The starting design is an antibody Fv, with a heavy chain (HC) and a light chain (LC), set against a plasmid-derived single-stranded DNA-binding protein from Dyadobacter. Every structure and every change in binding described here is a computed prediction, not a measurement.

Target: MQNLTIIGNLGDDAKQVDLKDWKPFLAFSVACTRKNKAGESLTQWYNCRTSNLALLEHLTKGKKLHISGRPDFSTFTDKDGEAKVSVNISVDRIDLI

Starting design: VH: EVQLVESGGGLVQPGGSLRLSCAASGYTFTDYPIHWVRQAPGKGLEWIGGINLERGRIIFSPKFKGRFTISADTSKNTAYLQMNSLRAEDTAVYYCAREEGEGSLAYWGQGTLVTVSS VL: DIQMTQSPSSLSASVGDRVTITCRASSSVFLLDVHWYQQKPGKAPKLLIYSYNNLASGVPSRFSGSRSGTDFTLTISSLQPEDFATYYCQQSLFGLTFGQGTKVEIK

Predicted starting complex, target first:
């Protein structure tokens, strides 16, 4: 069993995805920000999806969320050629704070 | 051989209605979604909507909800686009296309021209 | 709505040139994926690339696709006479949205 729990803010309004296997779900990204020892802000993005379509009108930009679900990790190369990690969460639970 | 053939295009008055047909052959009709895409003269491609009989779902571009409907007759292996309240800006070639997965459209018909003019 | 903006809208090139066409999505949704089509005058579009980097059946290996963030790129490594056409990108996550097209012409 793998579970990831985060608290963060929506980066943009959630969007309904209809054509991925023609099974609708909501997709959204969550930013978690912390500061390092130098006082610099570090932001980790999490890519989230939920089958709870009723949340569409509630998951709006800037909202603060408590999320738990199953993580999936993948790698990609950014525009500058640097390796990055994509953190994906299949959401089991969402609480608006 | 997979084939899609559109028909039913022609000249129609503004405010009129027209039904386009997309006759499919060479595959099991209900296994693949069908999408309708149009192209005005000299312009780009514009998605109208699609039907997935296996999932029992129809989806539309927001532009066309309410004026256009999509249906199918599995006994005839045919999808339909019903267009109502037609306007001059609906003048276009109308294509049907079969989705292979993830919304990719690998098989297209030749298109049928609809001209909306008084 | 997600908008797909292609650049350039047109280009002139010679046979043998390397051609690059970019399609930028207006949103960075992580599931976003893009397909590429070629269309010649009077013909239906033809699928070239699906899921940003997979060649469709029968498409020559001089065509390739790539992705960097919200930027999707179609590359023709050595342009051939039959490649002069209009090219469209298309996303398929939030309905289907096509880019405005890129016309590739003989120089």
């Amino acid at each position: 069993m793998q579970n990831l729990t985060i608290i963060g803010n929506l980066g943009d309004d959630a969007k309904q995805v209809d054509l991925k296997d023609w099974k609708p779900f909501l997709a959204f990204s969550v930013a978690c920000t912390r500061k390092n020892k130098a006082g610099e802000s570090l932001t980790q993005w999490y890519n989230c999806r939920t089958s709870n379509l009723a949340l569409l009108e509630h998951l709006t930009k800037g909202k603060k969320l408590h999320i738990s679900g199953r993580p999936d990790f993948s790698t990609f190369t950014d525009k500058d050629g640097e390796a990055k990690v994509s953190v994906n969460i299949s959401v089991d639970r969402i609480d608006l704070i | 051989e997979v084939q899609l053939v559109e028909s039913g295009g022609g000249l129609v008055q503004p405010g009129g209605s027209l039904r386009l047909s997309c006759a499919a052959s060479g595959y099991t009709f209900t296994d693949y979604p069908i999408h309708w895409v149009r192209q005005a003269p000299g312009k780009g491609l514009e998605w109208i909507g699609g039907i997935n009989l296996e999932r029992g779902r129809i989806i539309f571009s927001p532009k066309f909800k309410g004026r256009f409907t999509i249906s199918a007759d599995t006994s005839k292996n045919t999808a339909y686009l019903q267009m109502n309240s037609l306007r001059a800006e609906d003048t276009a070639v109308y294509y049907c296309a079969r989705e292979e997965g993830e919304g990719s459209l690998a098989y297209w018909g030749q298109g049928t021209l609809v001209t909306v003019s008084s | 709505d997600i908008q797909m903006t292609q650049s350039p809208s047109s280009l002139s090139a010679s046979v043998g040139d390397r051609v690059t066409i970019t399609c930028r999505a207006s949103s960075s949704v992580f599931l976003l994926d893009v397909h590429w089509y070629q269309q010649k005058p009077g013909k239906a579009p033809k699928l070239l690339i699906y899921s940003y980097n997979n060649l469709a059946s029968g498409v020559p290996s001089r065509f390739s696709g790539s992705r960097s963030g919200t930027d999707f790129t179609l590359t023709i490594s050595s342009l051939q006479p039959e490649d002069f056409a209009t090219y469209y990108c298309q996303q398929s996550l939030f309905g289907l949205t096509f880019g405005q097209g890129t016309k590739v012409e003989i120089k």

Numbering runs sequentially along each chain, not by an antibody scheme. Binder residues carry HC or LC; all others belong to the target.

The HC gathers around the target loop running from D18 to P24. HC P33, H35, N52, R55, R57 and I59 all pack against W22, and HC E99 hydrogen-bonds to it. Salt bridges join HC R57 to D18 and HC E102 to K20. The LC covers the neighbouring strands, with CDR-L1 against K15, F25, N47 and C48, and CDR-L3 along K15 to L19. Each step is compared with the baseline, the best design so far.

## Step 1: HC N52S/E102D

HC N52, in CDR-H2, packs on W22, while HC E102, in CDR-H3, pairs with K20. Does HC N52S/E102D sacrifice predicted binding strength?

Result: No, strength is roughly preserved, and the baseline stays. The serine still meets W22, but the shorter aspartate has no steady contact. HC R57 gains a hydrogen bond to the D18 backbone and LC L93 reaches K20, which may offset the lost salt bridge.

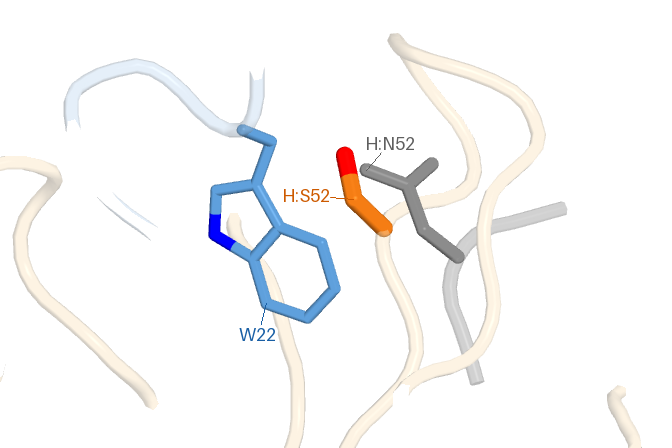
HC N52S beside W22, with the old side chain in gray, the new one in orange and the target in blue. These views use one predicted model apiece and draw its polar contacts as dashes; the text goes by what most predictions agree on, which may be fewer bonds.

## Step 2: HC R55D

HC R55, in CDR-H2, hydrogen-bonds to the D21 backbone and packs on W22 and K23, close to the latter's like charge. What is the predicted binding consequence of HC R55D?

Result: Binding is essentially unaltered. The aspartate makes no lasting contact, while HC R57 picks up a hydrogen bond to the W22 backbone. Relief from charge repulsion may balance the lost contacts.

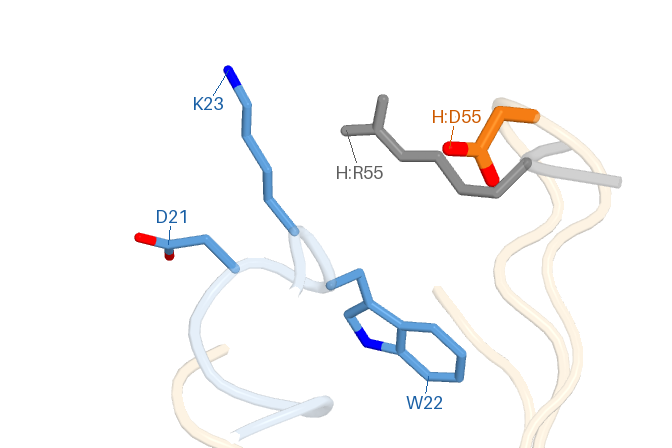
HC R55D with target D21, W22 and K23.

## Step 3: LC V29N

LC V29, in CDR-L1, rests against K15. Would LC V29N strengthen the modelled grip on the target?

Result: No, binding stays roughly where it was, so the valine remains. The asparagine only grazes A27, and its amide appears to find no hydrogen-bond partner in this setting.

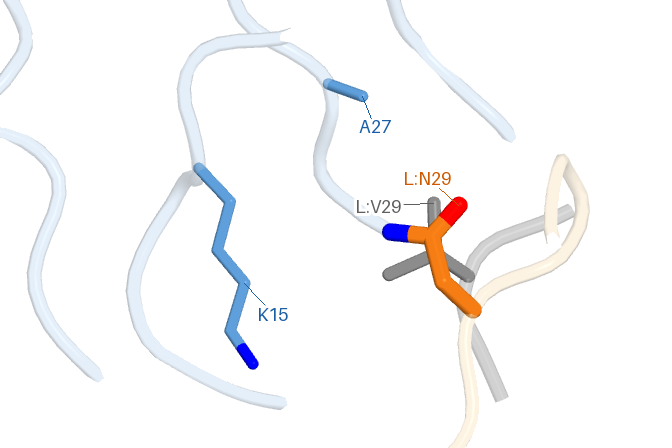
LC V29N with target K15 and A27.

## Step 4: HC R55K

The baseline still has HC R55 against D21, W22 and K23. Is predicted binding lost with HC R55K?

Result: No, it is preserved, with no gain to carry forward. Lysine keeps the W22 packing and the like charge near K23 but gives up the D21 hydrogen bond, which suggests that bond contributes little.

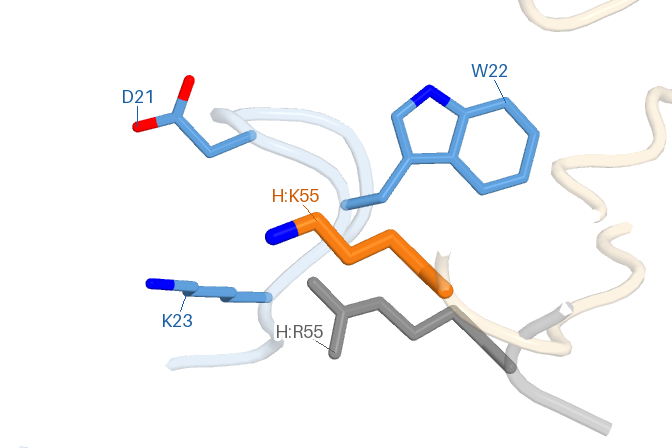
HC R55K with target D21, W22 and K23.

## Step 5: LC F94E

LC F94, in CDR-L3, lies along the strand residues K15, Q16 and V17. Does LC F94E reduce computed binding?

Result: No, it increases it, and LC F94E enters the baseline. The glutamate merely brushes K15 and Q16, so direct contacts do not explain the gain. A negative charge near K15 may help, although no salt bridge appears.

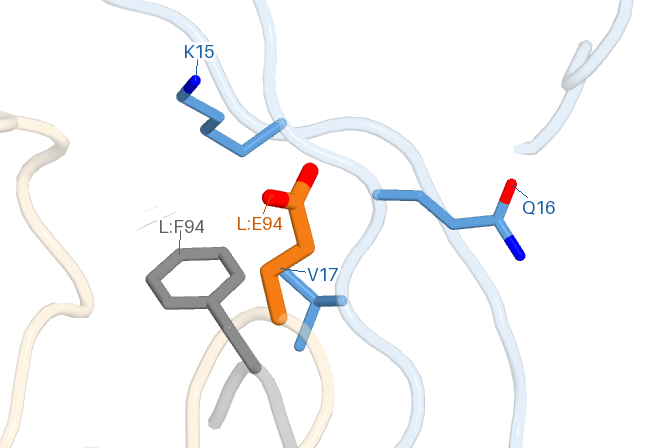
LC F94E with target K15, Q16 and V17.

## Step 6: LC V29F/L31F

In the new baseline, LC V29 packs on K15 and A27, and its CDR-L1 neighbour LC L31 on F25. True or false: the LC V29F/L31F variant is predicted to bind less tightly?

Result: True, and the pair is dropped. Both rings add contacts, LC F29 with F28 and LC F31 with A27 and R49, while LC F30 loses C48. Two more rigid aromatics may crowd the loop against the strands, but neither can be blamed individually.

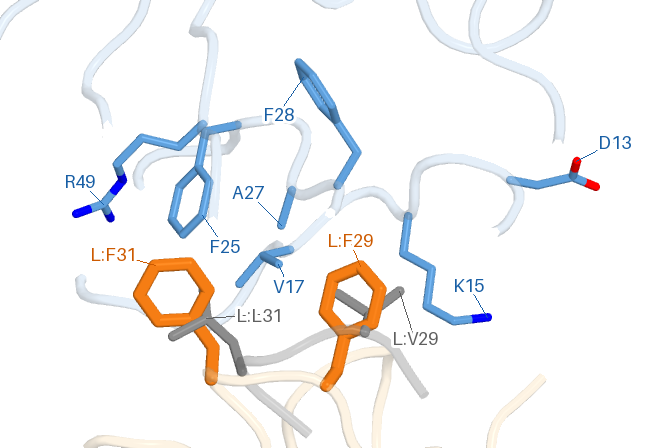
LC V29F/L31F with target K15, F25, A27, F28 and R49.

## Step 7: HC N52S/R55I

HC N52 and R55 both touch W22, and the arginine also bonds to the D21 backbone near K23. Does HC N52S/R55I sacrifice modelled binding strength?

Result: No, strength is about the same, and the baseline stands. Serine keeps the W22 contact, isoleucine packs on W22 and K23, and HC I59 loses touch with D18. Having accepted acidic, basic and now hydrophobic replacements, HC position 55 seems to demand no particular chemistry.

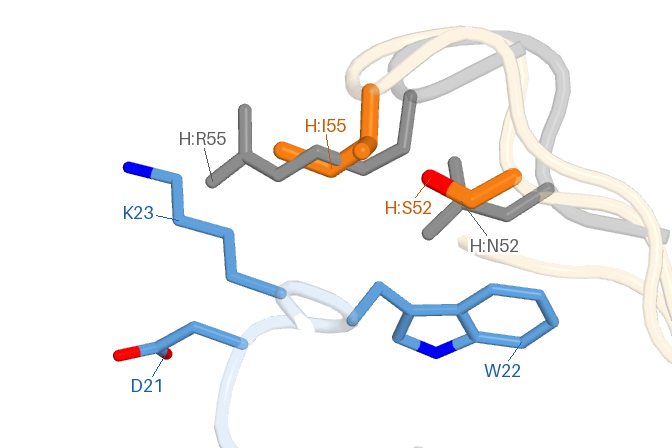
HC N52S/R55I with target D21, W22 and K23.

## Step 8: HC I51L

HC I51, in CDR-H2, makes only glancing contact with W22. How would you summarise the predicted effect of HC I51L?

Result: Binding is largely unaltered. Leucine is just as marginal to W22, so rearranging the hydrophobic side chain probably changes little that the target encounters.

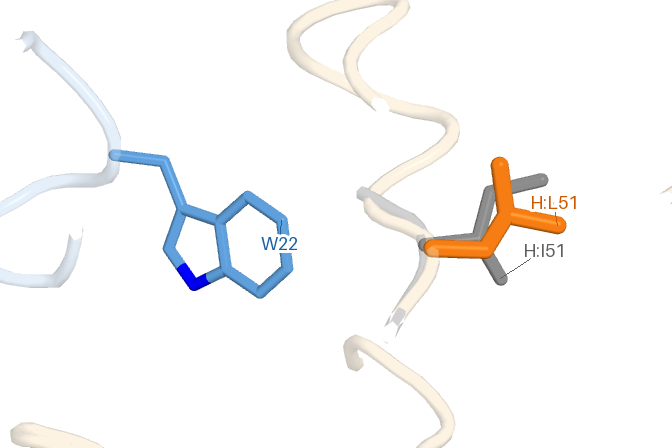
HC I51L beside target W22.

## Step 9: LC S27T

LC S27, in CDR-L1, lightly touches D12 and K15. Would LC S27T be expected to strengthen the grip?

Result: No, binding stays about level, and the serine is kept. Threonine forms a hydrogen bond to D12, but at the edge of the interface such a bond may be worth little more than one to water.

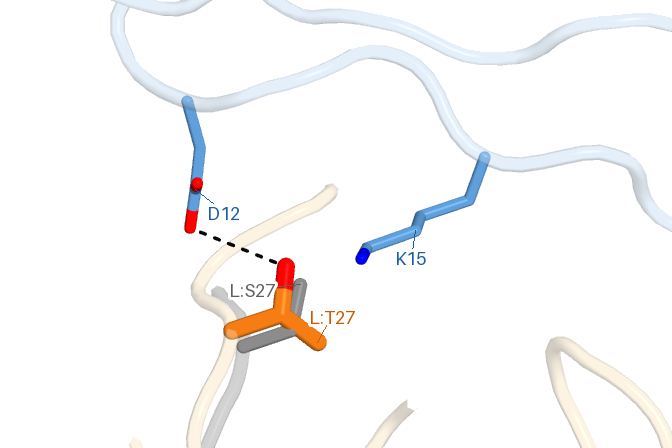
LC S27T with target D12 and K15.

## Step 10: LC F30Y

LC F30, in CDR-L1, sits against the strand residues A27, N47 and C48. Is computed binding lost with LC F30Y?

Result: No, it is preserved, and the baseline is unchanged. Tyrosine retains those contacts, adds F28 and hydrogen-bonds to the C48 backbone, while the LC S28 backbone bonds to D12. The additions bring no clear gain, suggesting that the ring common to both residues does the useful work.

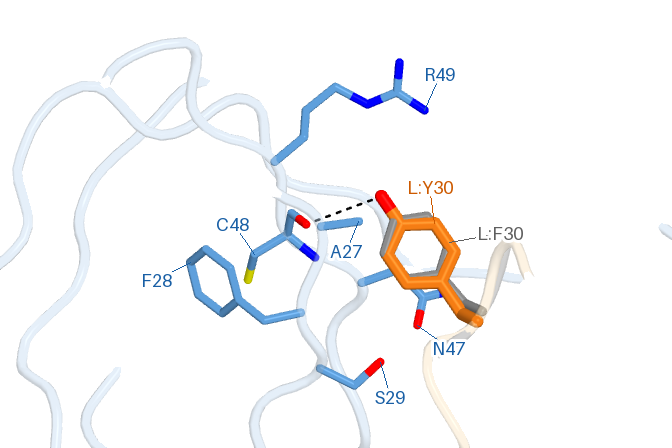
LC F30Y with target A27, F28, N47 and C48.

## Step 11: LC F30L

The starting point is again LC F30, packed on A27, N47 and C48. Does LC F30L reduce predicted binding?

Result: Yes, it reduces it, so phenylalanine stays. Leucine only skims N47, F76 and S86. Hydrophobicity alone seems insufficient here: the site probably needs the reach and flat face of an aromatic ring.

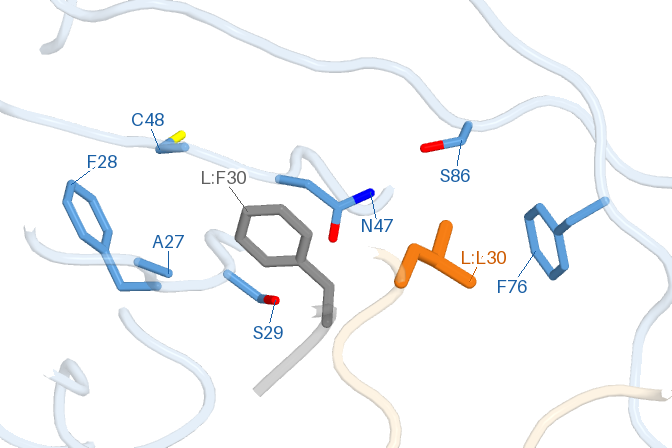
LC F30L with target A27, N47, C48, F76 and S86.

## Step 12: LC V29N

This substitution returns on a baseline that now includes LC F94E, where LC V29 contacts both K15 and A27. True or false: the LC V29N variant is modelled to bind less tightly?

Result: False; it binds more tightly and becomes the baseline. Asparagine packs on K15 and hydrogen-bonds to the A27 backbone, though LC F30 loses C48. That bond was absent in step 3, so LC F94E may have shifted how the LC sits and brought the amide within reach.

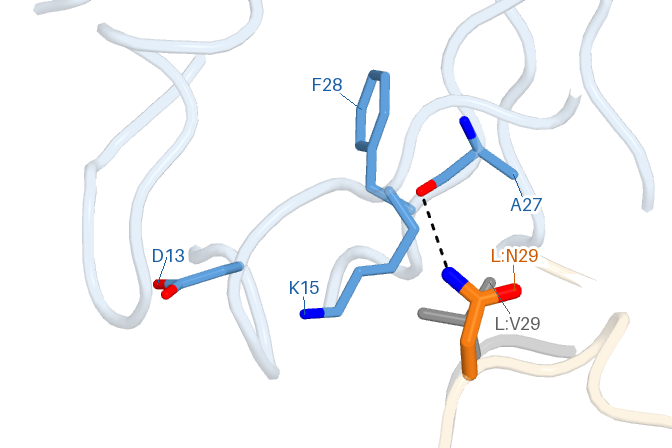
LC V29N with target K15, A27 and F28.

## Step 13: HC I59P

HC I59, in CDR-H2, packs against D18, L19 and W22. Does HC I59P sacrifice predicted binding strength?

Result: Yes, by a large margin, and it is discarded. The variant cannot be placed reliably on the target, so its contacts are unknown. Proline lacks a backbone NH and restricts backbone shape, so it may distort the segment supporting the W22 site as well as removing isoleucine's packing.

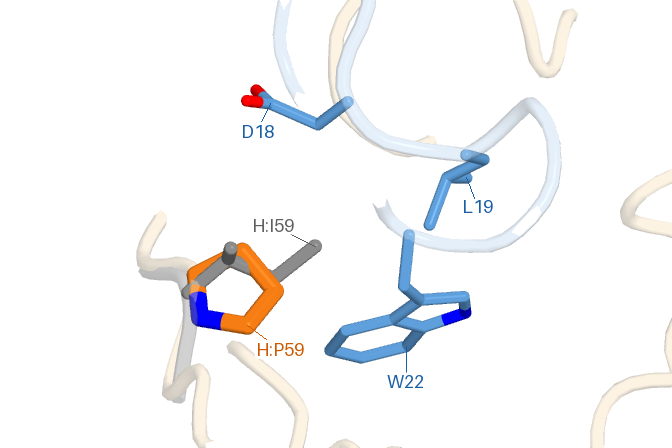
HC I59P, laid onto the earlier design's pose, with target D18, L19 and W22.

## Step 14: HC I51V

HC I51 remains at the fringe of W22. What does HC I51V do to computed binding?

Result: Binding is essentially unaltered, and isoleucine stays. The smaller valine also just grazes W22. Together with step 8, this suggests the position is indifferent to modest aliphatic changes.

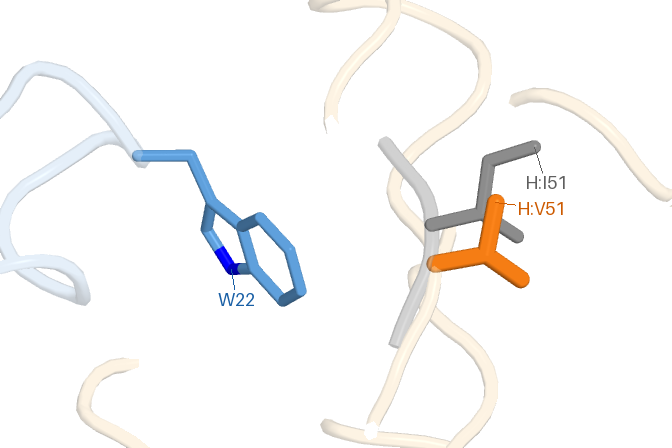
HC I51V beside target W22.

## Step 15: HC E102Y with LC L31M

HC E102 packs on K20 and forms a salt bridge with it, while LC L31 now touches F25, A27 and R49. Would HC E102Y with LC L31M strengthen the predicted grip?

Result: Yes, it strengthens binding, and both are kept. Tyrosine lies against V17, L19 and K20, and methionine against V17, K20, F25 and A27. LC F30 regains C48, while HC I59 loses D18 and LC L93 loses V17. Broader packing on this largely nonpolar patch plausibly outweighs the salt bridge, but the credit cannot be divided between the two substitutions.

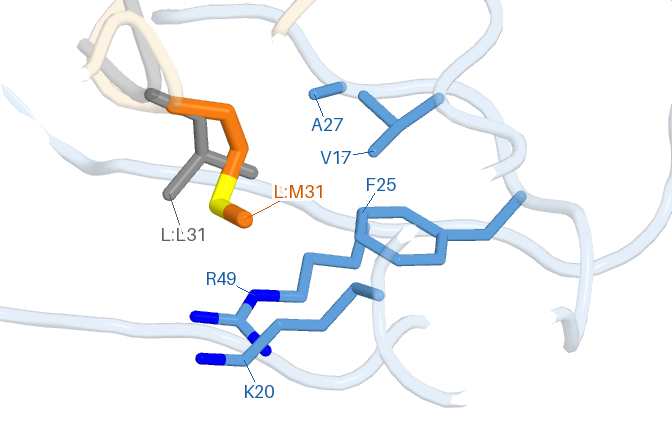
LC L31M with target V17, K20, F25, A27 and R49.

## What this target wants

The best design carries HC E102Y and LC V29N/L31M/F94E. It is predicted to bind far better than the starting design, with a confidently modelled interface.

Final design: VH: EVQLVESGGGLVQPGGSLRLSCAASGYTFTDYPIHWVRQAPGKGLEWIGGINLERGRIIFSPKFKGRFTISADTSKNTAYLQMNSLRAEDTAVYYCAREEGYGSLAYWGQGTLVTVSS VL: DIQMTQSPSSLSASVGDRVTITCRASSSNFMLDVHWYQQKPGKAPKLLIYSYNNLASGVPSRFSGSRSGTDFTLTISSLQPEDFATYYCQQSLEGLTFGQGTKVEIK

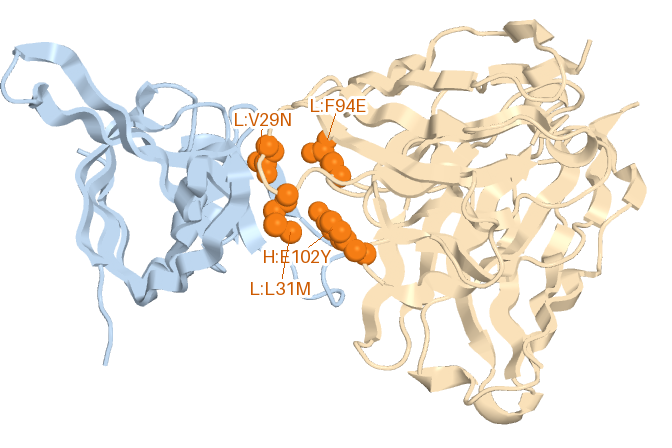
The whole final complex, with the target in pale blue, the binder in pale orange and the side chains that differ from the start as orange spheres.

The predictions favor keeping W22 surrounded, with HC I59 packed against it and L19. HC P33, H35, R57 and E99 also hold W22, and HC R57 pairs with D18, though none of these was varied. HC positions 51, 52 and 55 and LC position 27 tolerate the replacements tried without clear benefit.

On the strands, the models prefer an aromatic ring at LC 30 and glutamate over phenylalanine at LC 94. With that glutamate present, they favor asparagine at LC 29, where it can bond to the A27 backbone. Around V17, L19, K20 and F25, they favor tyrosine at HC 102 together with a flexible methionine at LC 31.

The choices to avoid are proline at HC 59, leucine at LC 30 and paired phenylalanines at LC 29 and 31. Added contacts or hydrogen bonds alone do not ensure better predicted binding, and a substitution that is neutral on one baseline can help on another.